Biochemist: The target is an IS110 family transposase from Mycobacteriales, possibly just one domain of it.

Target sequence: MALRQRVWIGIDVGKASHHVCVVDDRGKPCWAGKIGNDQRSIESVIDRARETAIELRWAIDLTSPLAALLITTLLAASEQVDVPRIFRSRFG

Starting nanobody: QVQLVESGGGLVQPGGRLRLSCAASGFTDNKWRAQWYRQSPGTERELVAAITSSGRRTDYGDSVKGRFTISRDNAKTTVYLEMNSLKPEDTATYYCSAYWRGNSYWGRGTQVTVSS

Folding the sequences together gives this model.
Amino acid sequence: MALRQRVWIGIDVGKASHHVCVVDDRGKPCWAGKIGNDQRSIESVIDRARETAIELRWAIDLTSPLAALLITTLLAASEQVDVPRIFRSRFG
Amino acid sequence: QVQLVESGGGLVQPGGRLRLSCAASGFTDNKWRAQWYRQSPGTERELVAAITSSGRRTDYGDSVKGRFTISRDNAKTTVYLEMNSLKPEDTATYYCSAYWRGNSYWGRGTQVTVSS
Repeated sequence: MALRQRVWIGIDVGKASHHVCVVDDRGKPCWAGKIGNDQRSIESVIDRARETAIELRWAIDLTSPLAALLITTLLAASEQVDVPRIFRSRFG
Repeated sequence: QVQLVESGGGLVQPGGRLRLSCAASGFTDNKWRAQWYRQSPGTERELVAAITSSGRRTDYGDSVKGRFTISRDNAKTTVYLEMNSLKPEDTATYYCSAYWRGNSYWGRGTQVTVSS
């Protein structure tokens, strides 16, 4: 699997779990999956994303109260969360 | 403040080798990803090599694959480019770049000249 320059990671937040979709700059799927809404599962998906591309752009609905652990874990891992406008342009 | 400083460039004969270093400072963890780019006058900047923060994944431009090796030493906060079998077409300014916490950072570059 080639290391990509940039991927967008869209996360559809849920109570017990989240759905993760990773796409390249052209919108082509790289991978997708369901992860638990717990710190270990979120850290594991961050590690996998870091092996997929140099630049990671995380697109998460920041207004969702269900995203609190997800956002906190991303920030603690030195990641940044992009605004929903970017999310819409990448995921369609 | 993040700074990237390239060194190790110079004049070398065809078939020679050079090792470039990119000394990084200002990162508060090792989760930055790194790249080498190069640019000759009148051309677009070209990706040379890339490496993940873990060092486990790398990628190379087609023109340098098999001749150049990117590596990193996180204890020294430094990224390297080992350049072998250098050709005149490798002549360029080489730039270190990093991606960290949603931002791109660039060094000022180091000149590599391959000439007889």

Structural biologist: Every structure here, and every gain, loss or tie, is a computed estimate rather than a measurement.

Biochemist: Numbering each chain sequentially, what does D29S do? The nanobody's Asp29, in CDR1, hydrogen-bonds to the target's Ser78.

Structural biologist: It underperforms badly in silico, and no reliable binding mode emerges. Serine may be too short to maintain that bond. The starting design remains the template, the one each new variant is built on and compared with.

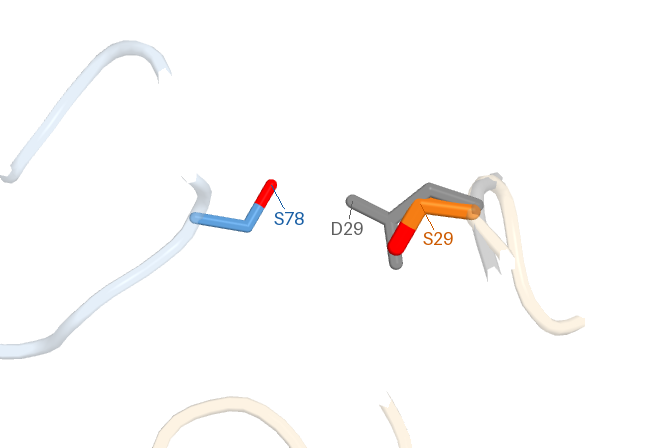
D29S beside the target's Ser78, with the old side chain in gray, the new one in orange and target residues in blue. Here and below, any dashes link polar atoms that lie close in one sampled model; the description keeps to bonds found in a majority of the models.

Biochemist: And Y99L, in CDR3? Tyr99 rests against the target's Ile54 and Glu55 and hydrogen-bonds to the backbone of its Leu56.

Structural biologist: This variant is far inferior by the score, with no dependable placement on the target. Leucine is hydrophobic, but probably cannot replace the broad, flat face of a ring.

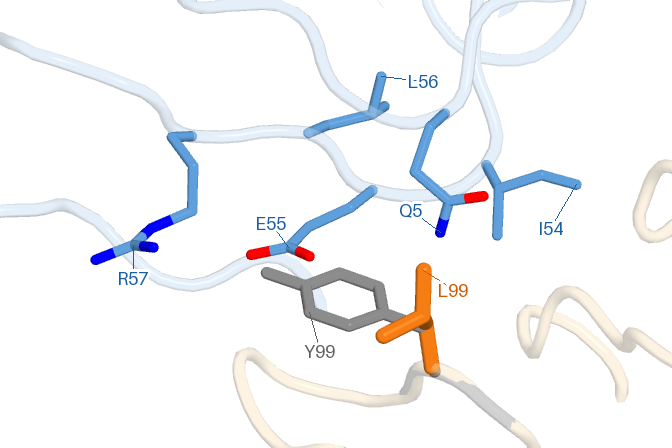
Y99L overlaid on the template's pose, near target residues Ile54, Glu55 and Leu56.

Biochemist: In CDR2, Ser54 hydrogen-bonds to the target's Glu51. How does S54D fare?

Structural biologist: It is expected to be a much weaker binder. The complex is too uncertain to read, but replacing a hydrogen-bond donor with a carboxylate beside a glutamate would plausibly cause repulsion.

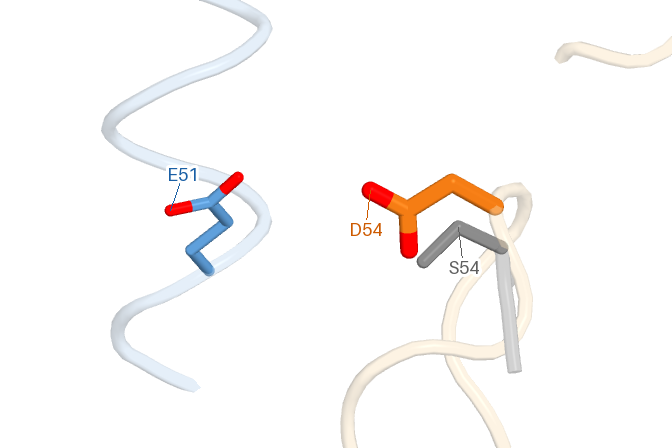
S54D and the target's Glu51.

Biochemist: Ser104, in CDR3, makes no consistent contact with the target. What happens with S104Y?

Structural biologist: It outperforms the template in silico. Tyr104 hydrogen-bonds to the target's Gln5 and Glu55 and lies against that glutamate. The longer side chain apparently spans a gap that serine cannot, adding both surface and a polar tip. This variant becomes the template.

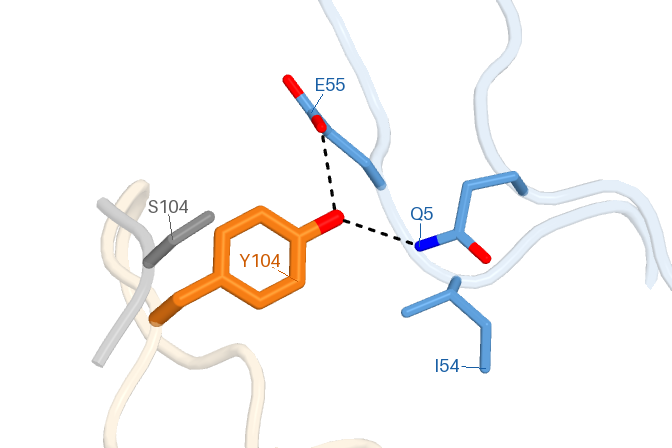
S104Y with target residues Gln5, Ile54 and Glu55.

Biochemist: What about R101H? Arg101, also in CDR3, leans on the target's Ser78.

Structural biologist: That mutation is expected to hurt. His101 keeps the contact and adds a hydrogen bond to Ser78, but the nanobody's Asp29 loses its own bond to that serine. The new bond may simply come at the old one's expense.

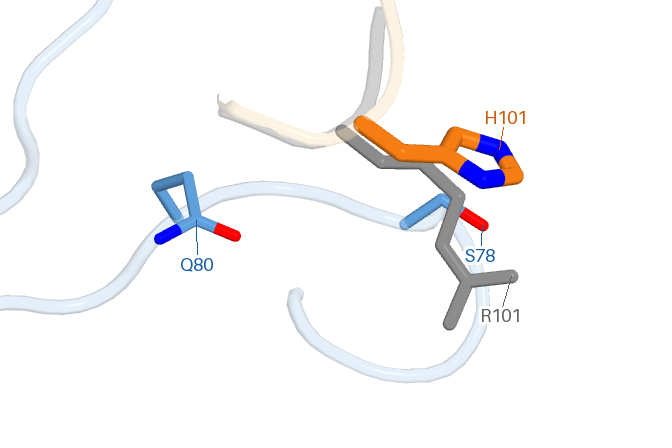
R101H near the target's Ser78 and Gln80.

Biochemist: Take S54L+Y99K. In this template, Ser54 bonds to the target's Glu51, while Tyr99 covers its Ile54 and Glu55.

Structural biologist: The pair is far inferior by the score and yields no trustworthy complex. Leucine cannot form serine's hydrogen bond, and lysine puts a flexible, charged chain where a ring was. Either or both could be responsible.

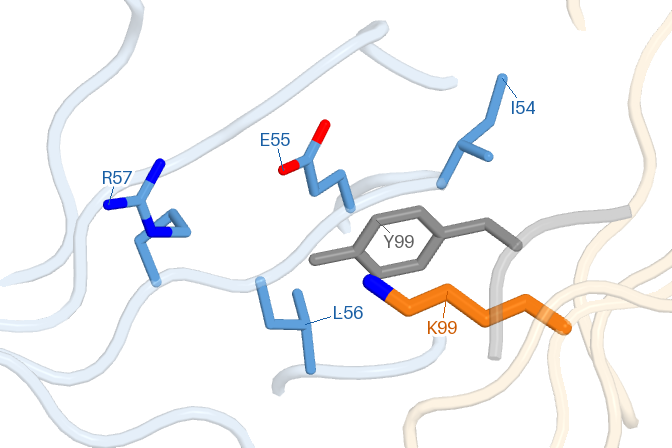
Y99K, from S54L+Y99K, with target residues Ile54, Glu55, Leu56 and Arg57.

Biochemist: Suppose Arg101, still against the target's Ser78, is changed by R101Y?

Structural biologist: A much weaker binder is expected, and its position on the target is unresolved. Together with histidine, this suggests that a rigid ring fits poorly here.

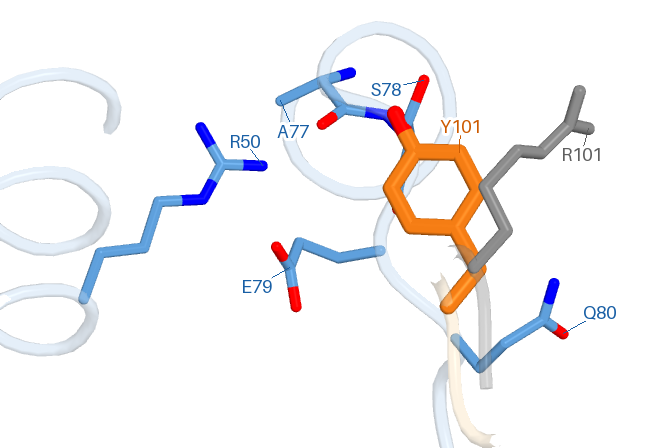
R101Y superimposed on the template's pose, near target residues Ser78, Glu79 and Gln80.

Biochemist: How about Y99R+Y104W? Tyr99 contacts the target's Ile54 and Glu55, and Tyr104 bonds to its Gln5 and Glu55.

Structural biologist: The variant underperforms heavily in silico, without a convincing docked arrangement. It removes both the ring at 99 and the hydroxyl at 104, so I cannot divide the blame. Offering the target's Glu55 a positive charge is evidently not enough to compensate.

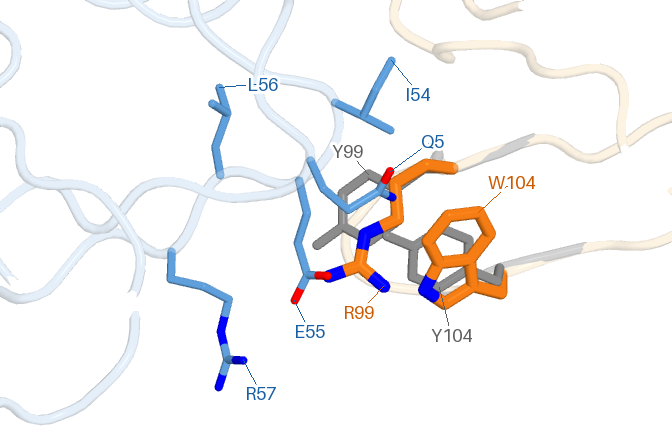
Y99R+Y104W laid over the template's pose, with target residues Gln5, Ile54 and Glu55.

Biochemist: What does D29W make of Asp29's hydrogen bond to the target's Ser78?

Structural biologist: It is inferior by the score. Trp29 finds no lasting contact, and the nanobody's Lys31 stops resting against the target's Arg50. Bulk seems a poor substitute for a well-placed polar group.

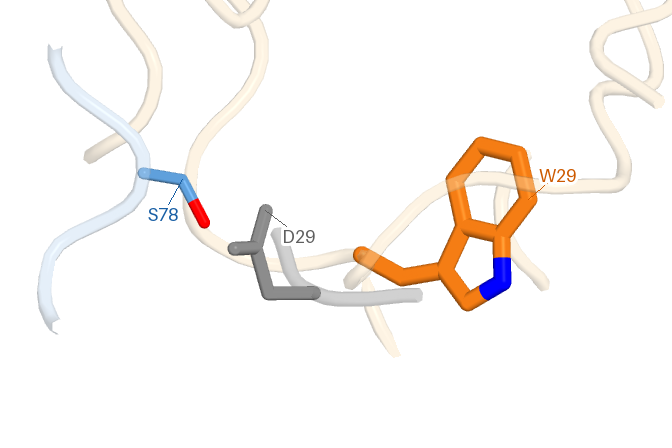
D29W and the target's Ser78.

Biochemist: Then Y99F, again at the tyrosine lying against the target's Ile54 and Glu55?

Structural biologist: This one is expected to be a much stronger binder. Phe99 keeps both contacts, and the nanobody's Arg33 now also touches the target's Leu56. Tyr99 had already lost its bond to the Leu56 backbone in the template carrying Tyr104, so shedding the hydroxyl may spare the cost of burying a poorly paired polar group. Phe99 joins Tyr104 in the template.

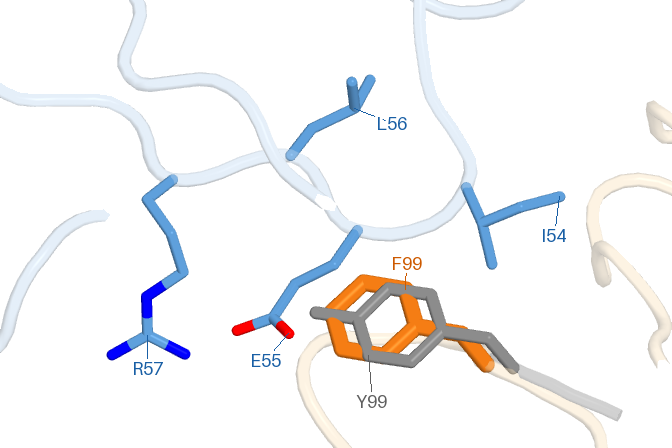
Y99F with target residues Ile54, Glu55, Leu56 and Arg57.

Biochemist: D29N+R101H changes two neighbors of the target's Ser78: Asp29 bonds to it and Arg101 lies against it. What is the result?

Structural biologist: Together they are expected to hurt considerably. Asn29 retains the bond, and His101 touches Ser78 and forms a backbone-to-backbone hydrogen bond with it. However, the nanobody's Gln35 loses its bond to the target's Gln5, and Phe99 comes away from the target's Ile54. The disturbance seems to spread, though this pair alone cannot say which mutation causes it.

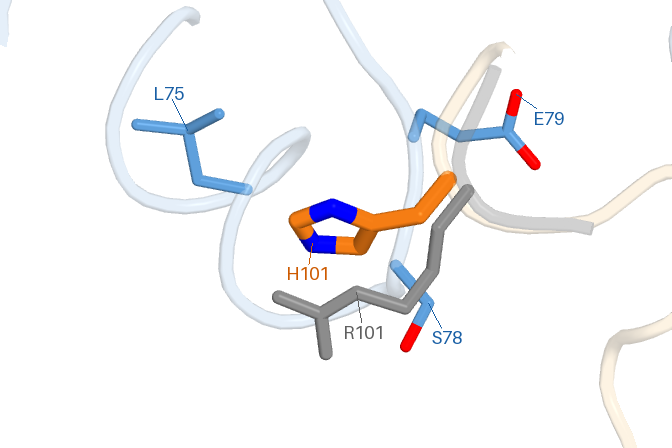
R101H, from D29N+R101H, near target residues Leu75, Ser78 and Glu79.

Biochemist: And R101H by itself on this template, where Arg101 still meets the target's Ser78?

Structural biologist: It underperforms by a wide margin in silico. His101 touches and hydrogen-bonds to Ser78, but the nanobody's Arg33 leaves the target's Leu56, and the nanobody's Arg57 loses its bonds to the backbone of target Met1 and Glu51. A local gain probably costs the fit elsewhere.

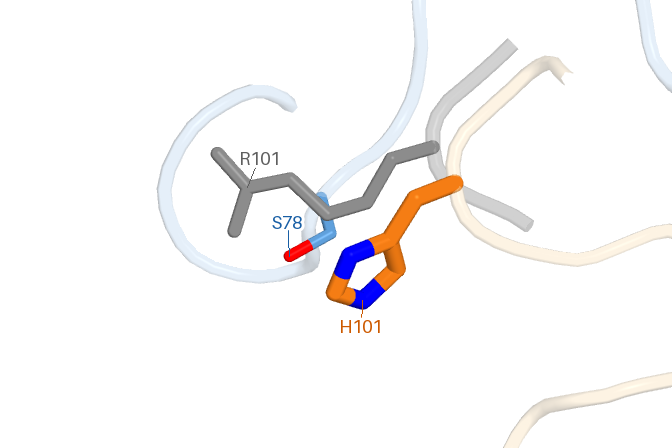
R101H beside the target's Ser78.

Biochemist: What of the other half, D29N, at the aspartate bonded to the target's Ser78?

Structural biologist: It is expected to be a weaker binder. Asn29 makes the same hydrogen bond, so the contacts do not explain the drop. Losing the negative charge might matter, but that is conjecture.

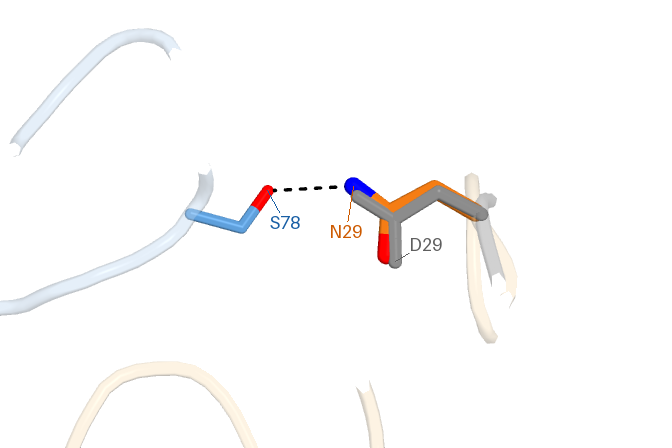
D29N beside the target's Ser78.

Biochemist: Consider T52I+G102S. Thr52, in CDR2, touches the target's Leu3, and Gly102, in CDR3, only grazes its Arg57 and Gln80.

Structural biologist: By the score, it is greatly inferior. Ile52 touches the target's Leu3 and Glu51, while Ser102 meets its Gln80 and bonds to that residue's backbone. Yet the nanobody loses the bond from Asp29 to target Ser78 and the contact from Arg33 to target Leu56. Either larger side chain might push CDR1 out of position.

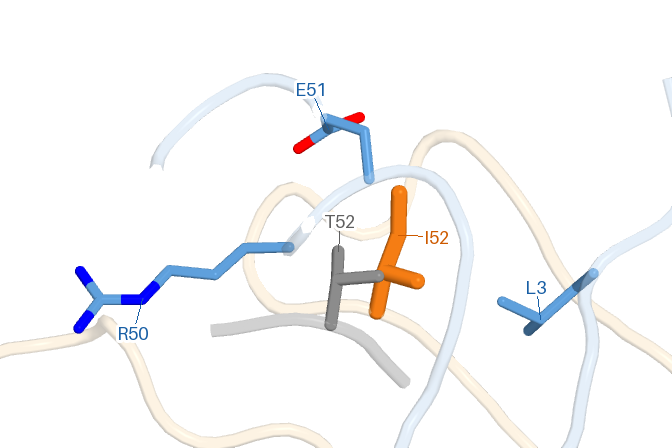
T52I, from T52I+G102S, with target residues Leu3, Arg50 and Glu51.

Biochemist: How does W32Y+R101H compare? Trp32, in CDR1, has no stable target contact, and Arg101 sits against the target's Ser78.

Structural biologist: It is expected to hurt a great deal. Tyr32 makes no stable contact either, and His101 again touches and bonds to Ser78. The nanobody's Leu47, Thr52 and Asp59 gain contacts with target Ile54, Glu51 and Ala2, respectively. But its Arg33 loses a salt bridge to target Glu79, and its Gln35 and Arg57 lose bonds to target Gln5 and Met1. R101H alone already does poorly, so the part played by W32Y is unclear.

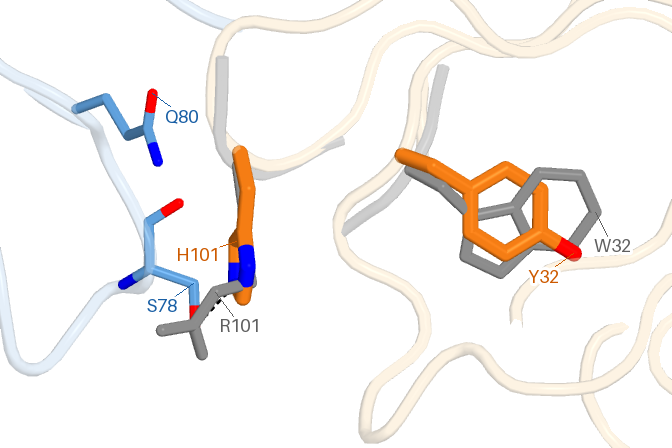
W32Y+R101H, with the target's Ser78 and Gln80.

Biochemist: What about D29N+R33H, both in CDR1? Asp29 bonds to the target's Ser78. Arg33 touches the target's Ile54 and Leu56, bonds to the Ile54 backbone and forms a salt bridge with its Glu79, while sitting near its positively charged Arg50.

Structural biologist: This variant is superior by the score. Asn29 keeps its bond. His33 hydrogen-bonds to the backbone of target Arg50 and Ala53 and nestles against Arg50 and Ile54. The nanobody's Lys31 trades its like-charge contact with Arg50 for a backbone hydrogen bond and reaches target Ser78, and the nanobody's Ser53 also bonds to Arg50.

Since D29N alone is unfavorable, His33 probably drives the gain, although it may depend on the pairing. Easing the crowding of positive charges seems worth more than the salt bridge. Both mutations enter the template.

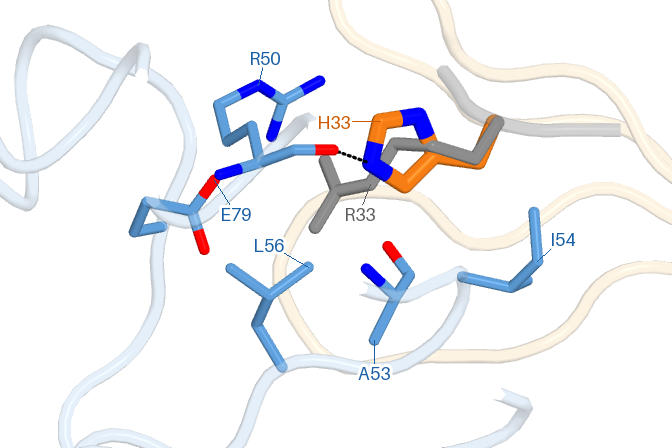
R33H, from D29N+R33H, with target residues Arg50, Ala53, Ile54, Leu56 and Glu79.

Biochemist: Tyr104 bonds to the target's Gln5 and Glu55 and lies along the latter. What does Y104T do?

Structural biologist: It underperforms in silico. Thr104 keeps only the bond to Glu55, presumably lacking the reach for Gln5. Phe99 gains a contact with target Leu56, but the nanobody's Lys31 and Ser53 lose their bonds to target Arg50, and Lys31 leaves target Ser78 to crowd that arginine's charge again.

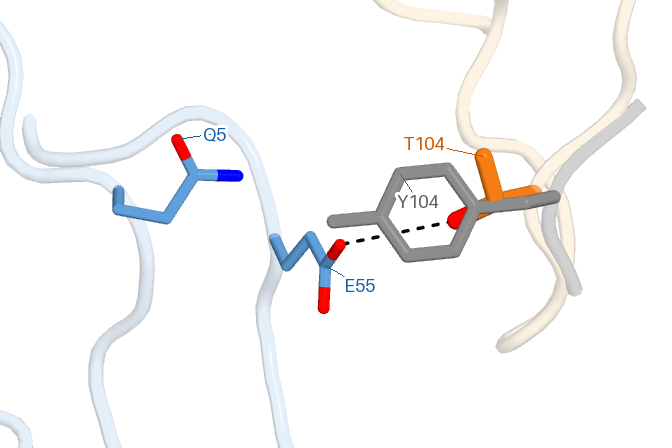
Y104T with the target's Gln5 and Glu55.

Biochemist: And R101N? Arg101 now both touches the target's Ser78 and shares a backbone-to-backbone hydrogen bond with it.

Structural biologist: It is about level by the score, so the template stays. Asn101 preserves the backbone bond, and it touches and hydrogen-bonds to the target's Gln80. The nanobody's Trp100 picks up the contact with Ser78, and its Lys31 touches target Arg50. A positive charge at 101 therefore looks dispensable.

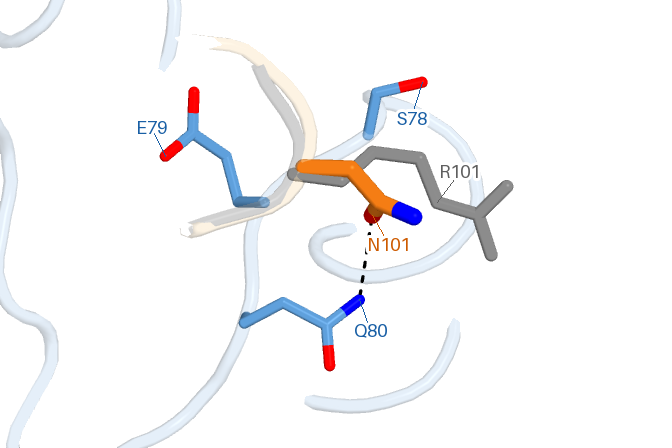
R101N with target residues Ser78, Glu79 and Gln80.

Biochemist: Which design comes out best overall?

Structural biologist: The one carrying D29N+R33H+Y99F+S104Y. It is expected to be a much stronger binder than the starting nanobody, and its interface is predicted with confidence.

Final sequence: QVQLVESGGGLVQPGGRLRLSCAASGFTNNKWHAQWYRQSPGTERELVAAITSSGRRTDYGDSVKGRFTISRDNAKTTVYLEMNSLKPEDTATYYCSAFWRGNYYWGRGTQVTVSS

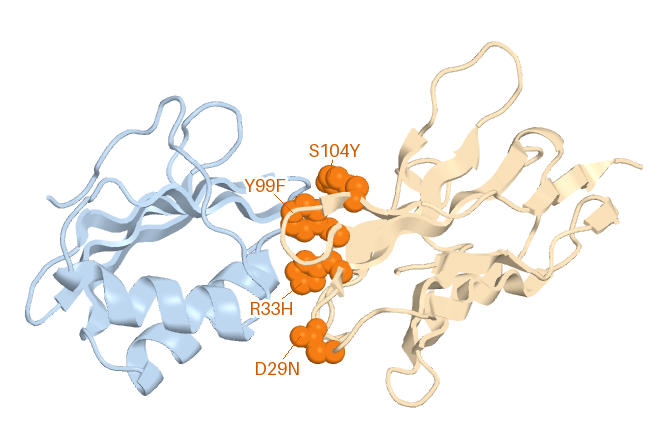
The whole final complex, with the target in pale blue, the nanobody in pale orange and side chains that differ from the start as orange spheres.

Biochemist: So what does this target want from a binder?

Structural biologist: The predictions favor a nanobody centered on the target's stretch from Arg50 to Glu55. Position 99 does best with phenylalanine, a ring without a hydroxyl, over target Ile54 and Glu55. Position 104 suits tyrosine, long enough to bond to target Gln5 and Glu55. Near target Arg50, histidine at 33 is preferred to arginine, at least alongside Asn29.

At the target's Ser78, the predictions favor aspartate at 29, or asparagine when paired with His33, and arginine or asparagine at 101. They also support keeping the nanobody's Ser54 as a small donor to target Glu51. Its Gln35, Ala50, Arg57 and Asp59 contribute contacts too, though alternatives there are untested.

They argue against an acid facing target Glu51, positive charges crowding target Arg50, non-aromatic residues at 99, rings at 101, and serine or tryptophan at 29. Enlarging 52 and 102 together is also disfavored. A new contact is best judged by whether the rest of the interface survives it.